# An antibody Fv against a Streptomyces ACT domain

An asparagine near the end of a helix sits in the middle of this site, offering hydrogen bonds from both its side chain and its backbone. The target is an ACT domain-containing protein from Streptomyces, and the binder is an antibody Fv. All structures here are models, and every effect on binding is computed from them rather than measured.

Target sequence: MEHIRLTVTLRPGHGTLARLATTLNNHHVRDLAYTSAPADTARAVVHVPLPDAVRAQHKLRRMVDVIDVTLD

Starting design: VH: QVQLVQSGAEVRKPGASVKVSCKASGDTSEFYSISWVRQAPGQGLEWMGGIFPVFGFANYAQAFQGRVTITANESTSTAYMELSSLRSEDTAIYYCARKEFFRIGEIYWGAGTLVTVSS VL: DIQMTQSPSTLSASIGDRVTITCRASEGIGYSLAWYQQKPGKAPKLLIYKADELQSGAPSRFSGSGSGTDFTLTISSLQPDDFATYYCQQYDFYPLTFGGGTKLEIK

In silico complex, binder last:
Amino acid sequence: MEHIRLTVTLRPGHGTLARLATTLNNHHVRDLAYTSAPADTARAVVHVPLPDAVRAQHKLRRMVDVIDVTLD
Amino acid sequence: QVQLVQSGAEVRKPGASVKVSCKASGDTSEFYSISWVRQAPGQGLEWMGGIFPVFGFANYAQAFQGRVTITANESTSTAYMELSSLRSEDTAIYYCARKEFFRIGEIYWGAGTLVTVSS
Amino acid sequence: DIQMTQSPSTLSASIGDRVTITCRASEGIGYSLAWYQQKPGKAPKLLIYKADELQSGAPSRFSGSGSGTDFTLTISSLQPDDFATYYCQQYDFYPLTFGGGTKLEIK
Repeated sequence: MEHIRLTVTLRPGHGTLARLATTLNNHHVRDLAYTSAPADTARAVVHVPLPDAVRAQHKLRRMVDVIDVTLD
Repeated sequence: QVQLVQSGAEVRKPGASVKVSCKASGDTSEFYSISWVRQAPGQGLEWMGGIFPVFGFANYAQAFQGRVTITANESTSTAYMELSSLRSEDTAIYYCARKEFFRIGEIYWGAGTLVTVSS
Repeated sequence: DIQMTQSPSTLSASIGDRVTITCRASEGIGYSLAWYQQKPGKAPKLLIYKADELQSGAPSRFSGSGSGTDFTLTISSLQPDDFATYYCQQYDFYPLTFGGGTKLEIK
């Protein structure tokens, strides 16, 4: 199965990682890494199957914590 | 490799409450959801709500908002659904379903709990 | 909330028939659709997920297709074990929602 990387820029805060995980819980996520990023932001790198990528991006962009989501 | 054991059948009068339990045995993963789904006699499946126990976060279907409370006790691997202000139309089989995060095909169902509401 | 409209509500068919059941979502859900089979007195059994992925152990005569709002479940050659009620369910957004069901009966 071909996987696509989503790079998510988030506003860090209470519950941000929990909301990220629950937003994605019904997708076949291969891996998810959540780290600090410059300018008081957080970054998540998520790998999902190609068929899930656009939908996952759409759902993530609806999160209040999410600043940006890019696909590679 | 996960089994879900639900509490036994319940009989209640209108206006009362009922609390049904769903205990998991087998794997002890922390990242899962528990859903509660009911089915009235001769009727379809109706999702009532669910919980993400590791986060303590619950979601409810609009039809049950205000009447249903879903909770979980991680130390006993048990989820609970409490339905209040019971009516005869709440007579149904109540199922719990457990799904692992990130794996849609890994879902486990309880055998169901019959709740009968009659005067 | 996403409404799932399933049709037909009842379907009569003979062994060997090709059977198609449809499910329509009130808004786009991508591929986030499951099909369940349920027999009387039993919990629902997952048959298909991601619209077209056959669950391990499910018979190969079952297939699913569709994306967005329109989905189908097909049984290529109906067998006696297939007389049951079938439900679609979207899992794209909470609250999760089921279709009204299709009761598949012997003709």

The central asparagine is Asn25, with Asn26 beside it. The helix leading up to them presents Ala18, Ala21 and Thr22, while a second helix carries the basic residues Arg55, Lys59 and Arg62. Binder residues take the prefix H: or L: for the heavy or light chain, and unprefixed residues are the target's. Numbering is sequential along each chain. Each mutant is made from the working design, the best so far, and compared with it.

## The asparagine pair and its flanking helices

The first mutant is H:F52I/L:G30Y. In CDR-H2, H:Phe52 lies against Thr22 and Asn25, while L:Gly30 in CDR-L1 only grazes Arg55. Computed binding goes down. The isoleucine keeps Thr22 but loses Asn25, and the tyrosine settles against Arg55. Nearby contacts rearrange, and the salt bridge from L:Lys50 to Asp52 disappears. Lost coverage of Asn25 is a plausible cost, though the pair does not isolate it.

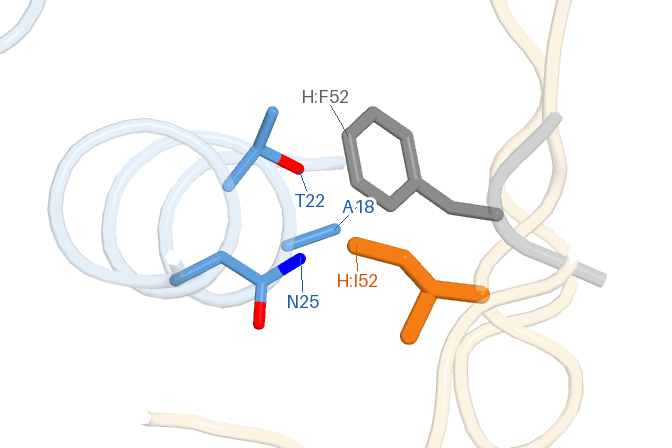
H:F52I beside Ala18, Thr22 and Asn25, with the old side chain gray, the new one orange and target residues blue. Each close-up shows one of several predicted models, with close polar atoms joined by dashes; the text goes by what most predictions agree on, which may be fewer bonds.

H:K99Y/L:I29L replaces a CDR-H3 lysine that hydrogen-bonds to Asn26 and the backbone of Asn25, along with a CDR-L1 isoleucine that brushes Arg55. This mutant is a far poorer predicted binder, with no reliable placement on the target. A rigid phenol probably cannot reproduce the bonds of a flexible amine, although the leucine may contribute too.

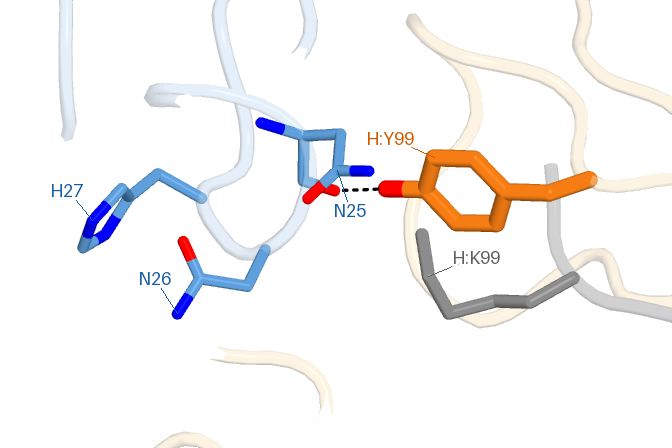
H:K99Y with Asn25, Asn26 and His27.

L:D92S changes a single CDR-L3 residue. L:Asp92 forms salt bridges with Arg55 and Lys59, and its backbone also hydrogen-bonds to Lys59. The substitution is predicted to be very harmful, leaving no dependable model of the complex. Serine retains the backbone but lacks the charge, which suggests that this basic helix needs an acidic partner.

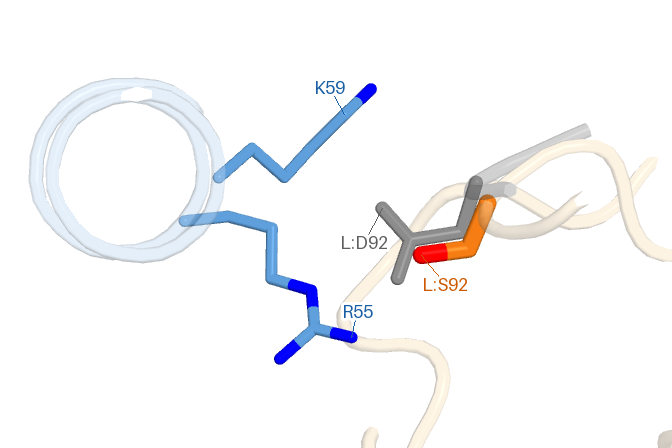
L:D92S overlaid on the earlier design's pose, near Arg55 and Lys59.

H:F101T/H:F102Y alters neighboring rings in CDR-H3. H:Phe101 covers Ala21, Thr22 and Asn25. H:Phe102 rests on Leu24, Asn25 and Val29 and makes a main-chain hydrogen bond with the Asn25 backbone. In predicted binding the mutant scores far below the working design, and its position on the target is uncertain. Threonine offers much less nonpolar surface, and tyrosine brings a hydroxyl to a hydrophobic patch. Either could be responsible.

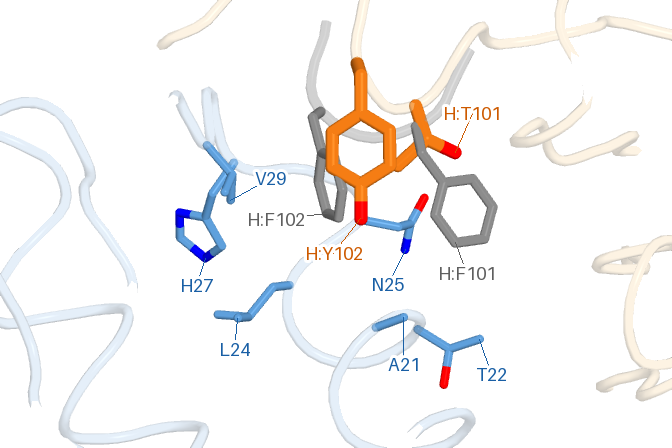
H:F101T/H:F102Y superimposed on the earlier pose, with Ala21, Thr22, Leu24, Asn25 and Val29 among the residues shown.

Next, H:F52I is tried alone, again replacing the ring on Thr22 and Asn25. Computed binding goes down sharply, and no convincing complex emerges. A flat ring apparently spans these residues better than a short, branched chain. The milder loss in the first mutant hints that L:G30Y partly compensated there.

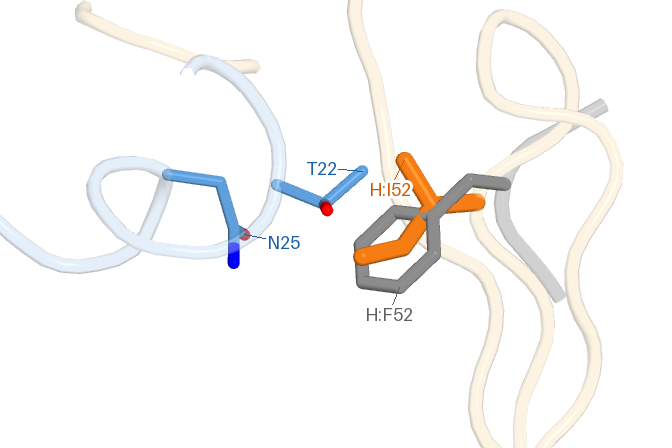
H:F52I laid over the earlier pose, next to Thr22 and Asn25.

H:F102Y/L:I29Y/L:Y94F involves the ring on Leu24 and Val29, the isoleucine at the fringe of Arg55, and L:Tyr94, which hydrogen-bonds to both asparagines from CDR-L3. The mutant is expected to be a much weaker binder and cannot be placed with confidence. Phenylalanine lacks the hydroxyl suited to those amides, but the two added tyrosines could equally explain the loss.

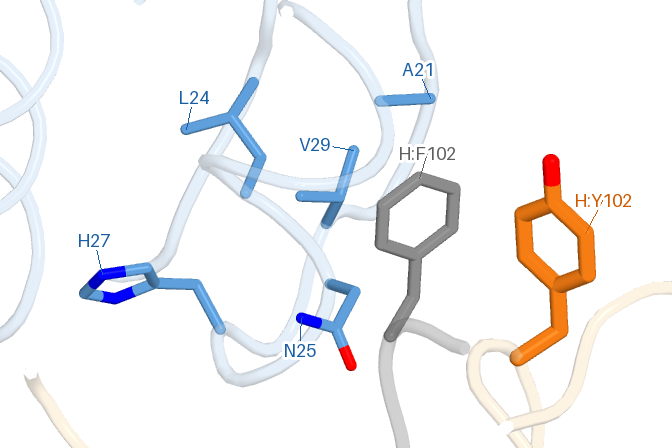
H:F102Y set onto the earlier pose, with Ala21, Leu24, Asn25, His27 and Val29.

## The edges of the site

L:Y49N shortens a framework tyrosine that makes only glancing contact with His28. Predicted binding goes down a long way, and the binding arrangement becomes uncertain. So light a contact does not explain the result. The ring may help support the neighboring loops.

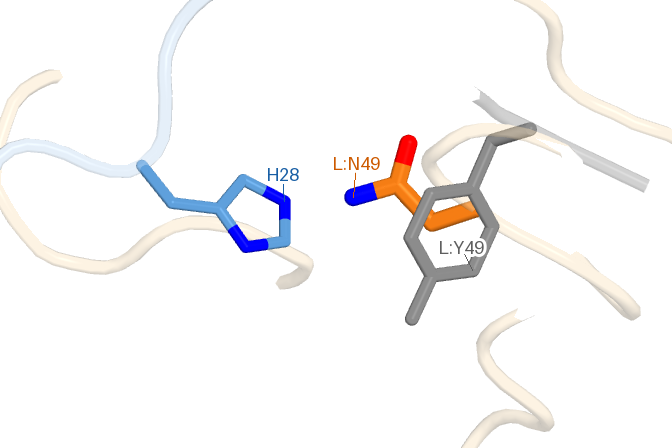
L:Y49N next to His28.

H:F55I replaces the CDR-H2 ring that lies over Ala18, Ala21 and Thr22. The mutant is a much poorer predicted binder, with no well-defined complex. Isoleucine is still hydrophobic, so shape is the likelier issue: branching next to the backbone may suit this loop or the shallow helix surface poorly.

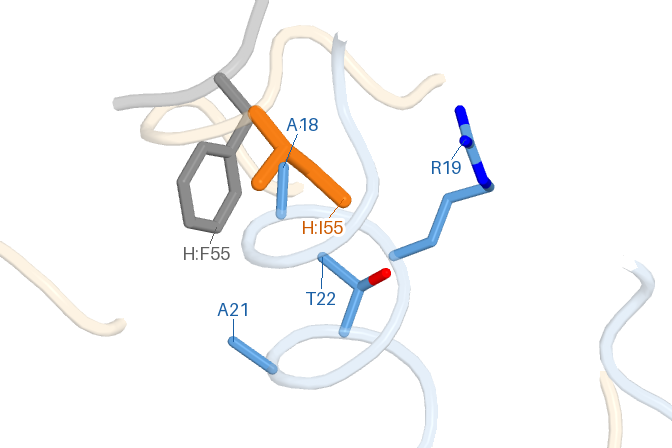
H:F55I overlaid on the earlier pose, beside Ala18, Arg19, Ala21 and Thr22.

In L:F93E, the CDR-L3 residue being replaced rests against Lys59 and Arg62. Computed binding goes up, and this mutant becomes the working design. The glutamate forms salt bridges with Arg55 and Arg62, while the backbone of L:Gly28 gives up a hydrogen bond to Arg55. A ring can lean on the nonpolar stems of basic side chains, but pairing with their charged ends appears to be worth more here.

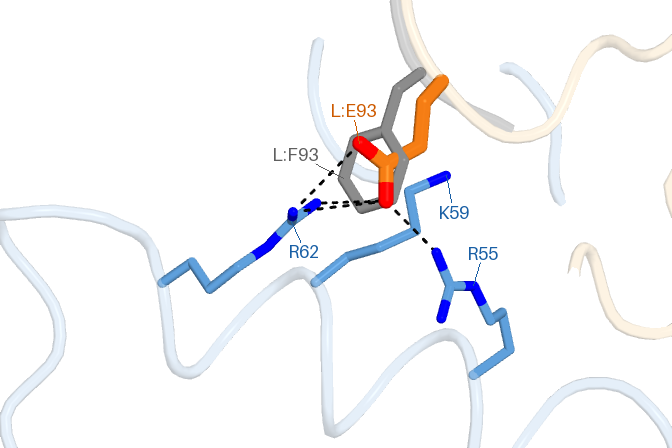
L:F93E with Arg55, Lys59 and Arg62.

## The hydrophobic surface and surrounding loops

H:F102Y is now tested alone, at the ring that contacts Leu24, Asn25 and Val29. It is predicted to be strongly harmful, and the Fv has no trustworthy placement. The only addition is a hydroxyl, which probably crowds the patch or is buried without a partner. This substitution could by itself account for the losses in both earlier mutants containing it.

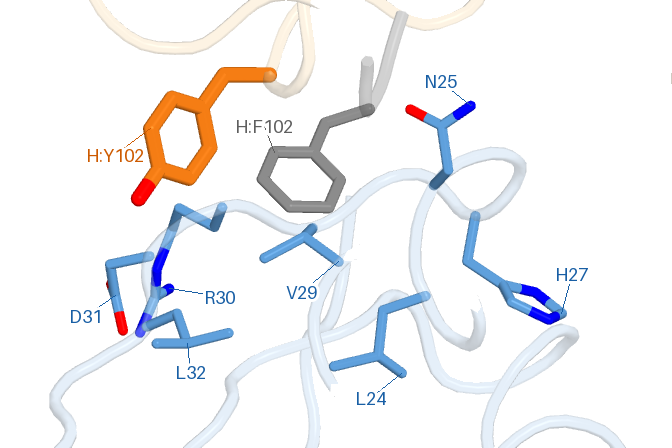
H:F102Y among target residues including Leu24, Asn25, Val29 and Leu32.

H:F55W/H:F57S/L:Y94T changes three aromatic residues. H:Phe55 covers Ala18, Ala21 and Thr22, H:Phe57 touches Ala18 and Thr22 in the working design, and L:Tyr94 bonds to the asparagine pair. Predicted binding falls far below that of the working design, with no credible complex to inspect. Tryptophan may be too bulky, serine gives up packing, and threonine is probably too short to reach the asparagines. Their effects cannot be separated.

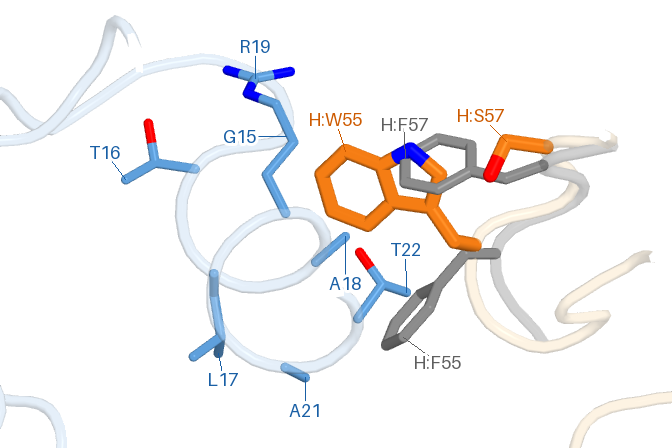
H:F55W/H:F57S superimposed on the earlier pose, facing residues including Ala18, Arg19, Ala21 and Thr22.

H:F55L/L:G30Y revisits the ring over Ala18, Ala21 and Thr22 and the glycine just within reach of Arg55. The mutant is expected to be a stronger binder, and both substitutions are carried forward. The leucine contacts Ala18, Arg19 and Thr22, while H:Phe31 and H:Phe102 take over Ala21. The tyrosine lies against Arg55, and L:Asp92 trades packing on Arg55 for a salt bridge with Lys59. Leucine branches farther from the backbone than isoleucine and may fit better, but the gain could also come from the tyrosine, whose ring is a natural partner for arginine.

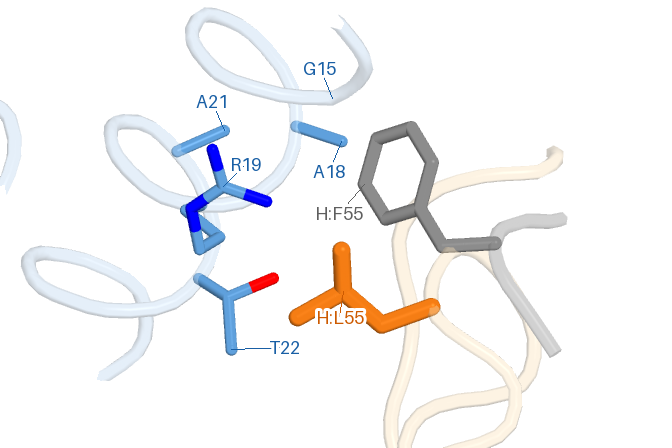
H:F55L with Gly15, Ala18, Arg19, Ala21 and Thr22.

H:L55R/L:Y91I/L:E93Q replaces that leucine, the glutamate paired with Arg55 and Arg62, and L:Tyr91 of CDR-L3, which touches Asn26 and bonds to it through its backbone. Computed binding goes down steeply, and the models settle on no reliable arrangement. The new arginine would bring positive charge near Arg19, isoleucine may cover Asn26 less well, and glutamine cannot form salt bridges. Any of these could contribute.

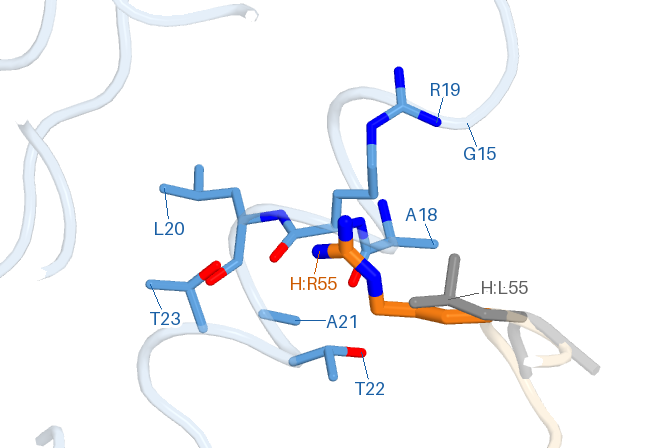
H:L55R laid over the earlier pose, near residues including Ala18, Arg19 and Thr22.

H:F102K/H:I104Q/L:Y49S alters the binder along the stretch from Ala21 to Val29. H:Phe102 now touches Ala21, Leu24, Asn25 and Val29, with backbone hydrogen bonds to Asn25 and His28. H:Ile104 lies along Asn26, His27 and His28, and L:Tyr49 skims His28. The combination is predicted to be very harmful and yields no dependable complex. Polar replacements probably suit this packing poorly, and two of these positions have already proved sensitive on their own.

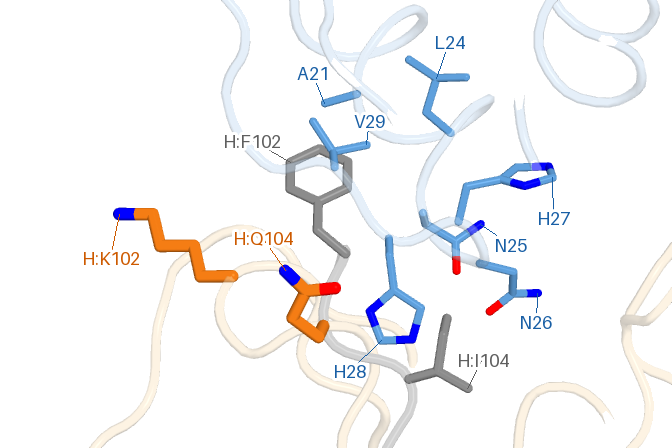
H:F102K/H:I104Q overlaid on the earlier pose, with Ala21 and the stretch from Leu24 to Val29.

H:F57Y/H:E106R/L:I29V changes residues in CDR-H2, CDR-H3 and CDR-L1, none of which holds a steady target contact in the working design. The mutant is a better predicted binder, so all three substitutions are kept. The new side chains also make no lasting contact. Elsewhere, H:Lys99 adds a hydrogen bond to Asn25, H:Arg103 bonds to the Val29 backbone, and H:Ile104 loses His27. The effect seems indirect, perhaps through loop positioning, and cannot be assigned to one substitution.

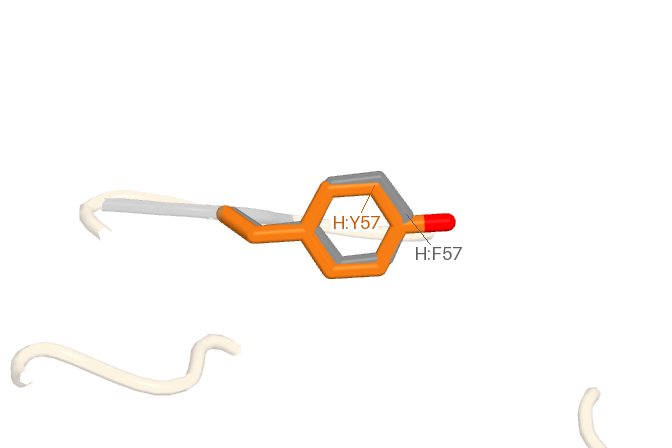
H:F57Y, with no target residue close enough to be drawn.

## What the target asks of a binder

The best design overall carries H:F55L/H:F57Y/H:E106R and L:I29V/L:G30Y/L:F93E. It is a far better predicted binder than the starting design, and its interface is modelled with confidence.

Final design: VH: QVQLVQSGAEVRKPGASVKVSCKASGDTSEFYSISWVRQAPGQGLEWMGGIFPVLGYANYAQAFQGRVTITANESTSTAYMELSSLRSEDTAIYYCARKEFFRIGRIYWGAGTLVTVSS VL: DIQMTQSPSTLSASIGDRVTITCRASEGVYYSLAWYQQKPGKAPKLLIYKADELQSGAPSRFSGSGSGTDFTLTISSLQPDDFATYYCQQYDEYPLTFGGGTKLEIK

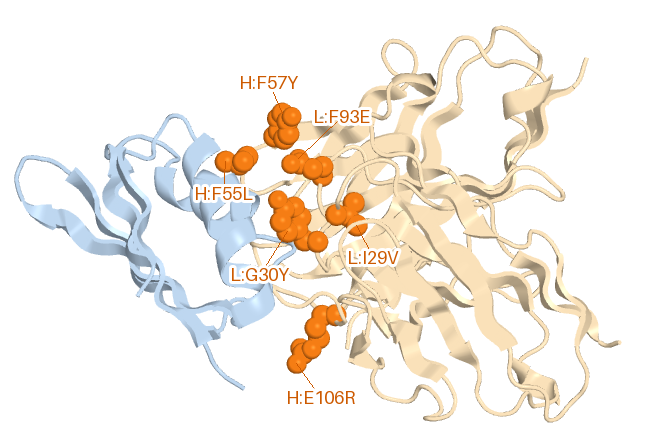
The whole final complex, with the target pale blue, the binder pale orange and side chains that differ from the start as orange spheres.

At the center, the predictions favor hydrogen-bonding partners for Asn25 and Asn26, supplied by H:Lys99, L:Tyr94 and the backbones of H:Phe102 and L:Tyr91. Around them they favor nonpolar cover: phenylalanines at H:52 and H:101 over Thr22 and Asn25, and another at H:102 on Leu24 and Val29. Leucine at H:55 is accommodated over Ala18, at least in the company of L:Tyr30. On the basic helix, they favor acidic side chains at L:92 and L:93 to meet Arg55, Lys59 and Arg62, with L:Tyr30 lying against Arg55.

The clearest things to avoid, each predicted to be harmful alone, are isoleucine at H:52 or H:55, a hydroxyl on the H:102 ring, a neutral serine at L:92 and asparagine in place of L:Tyr49. The case for keeping H:Lys99, H:Phe101, L:Tyr91 and L:Tyr94 is less direct, resting on their modelled contacts and on mutants with several substitutions.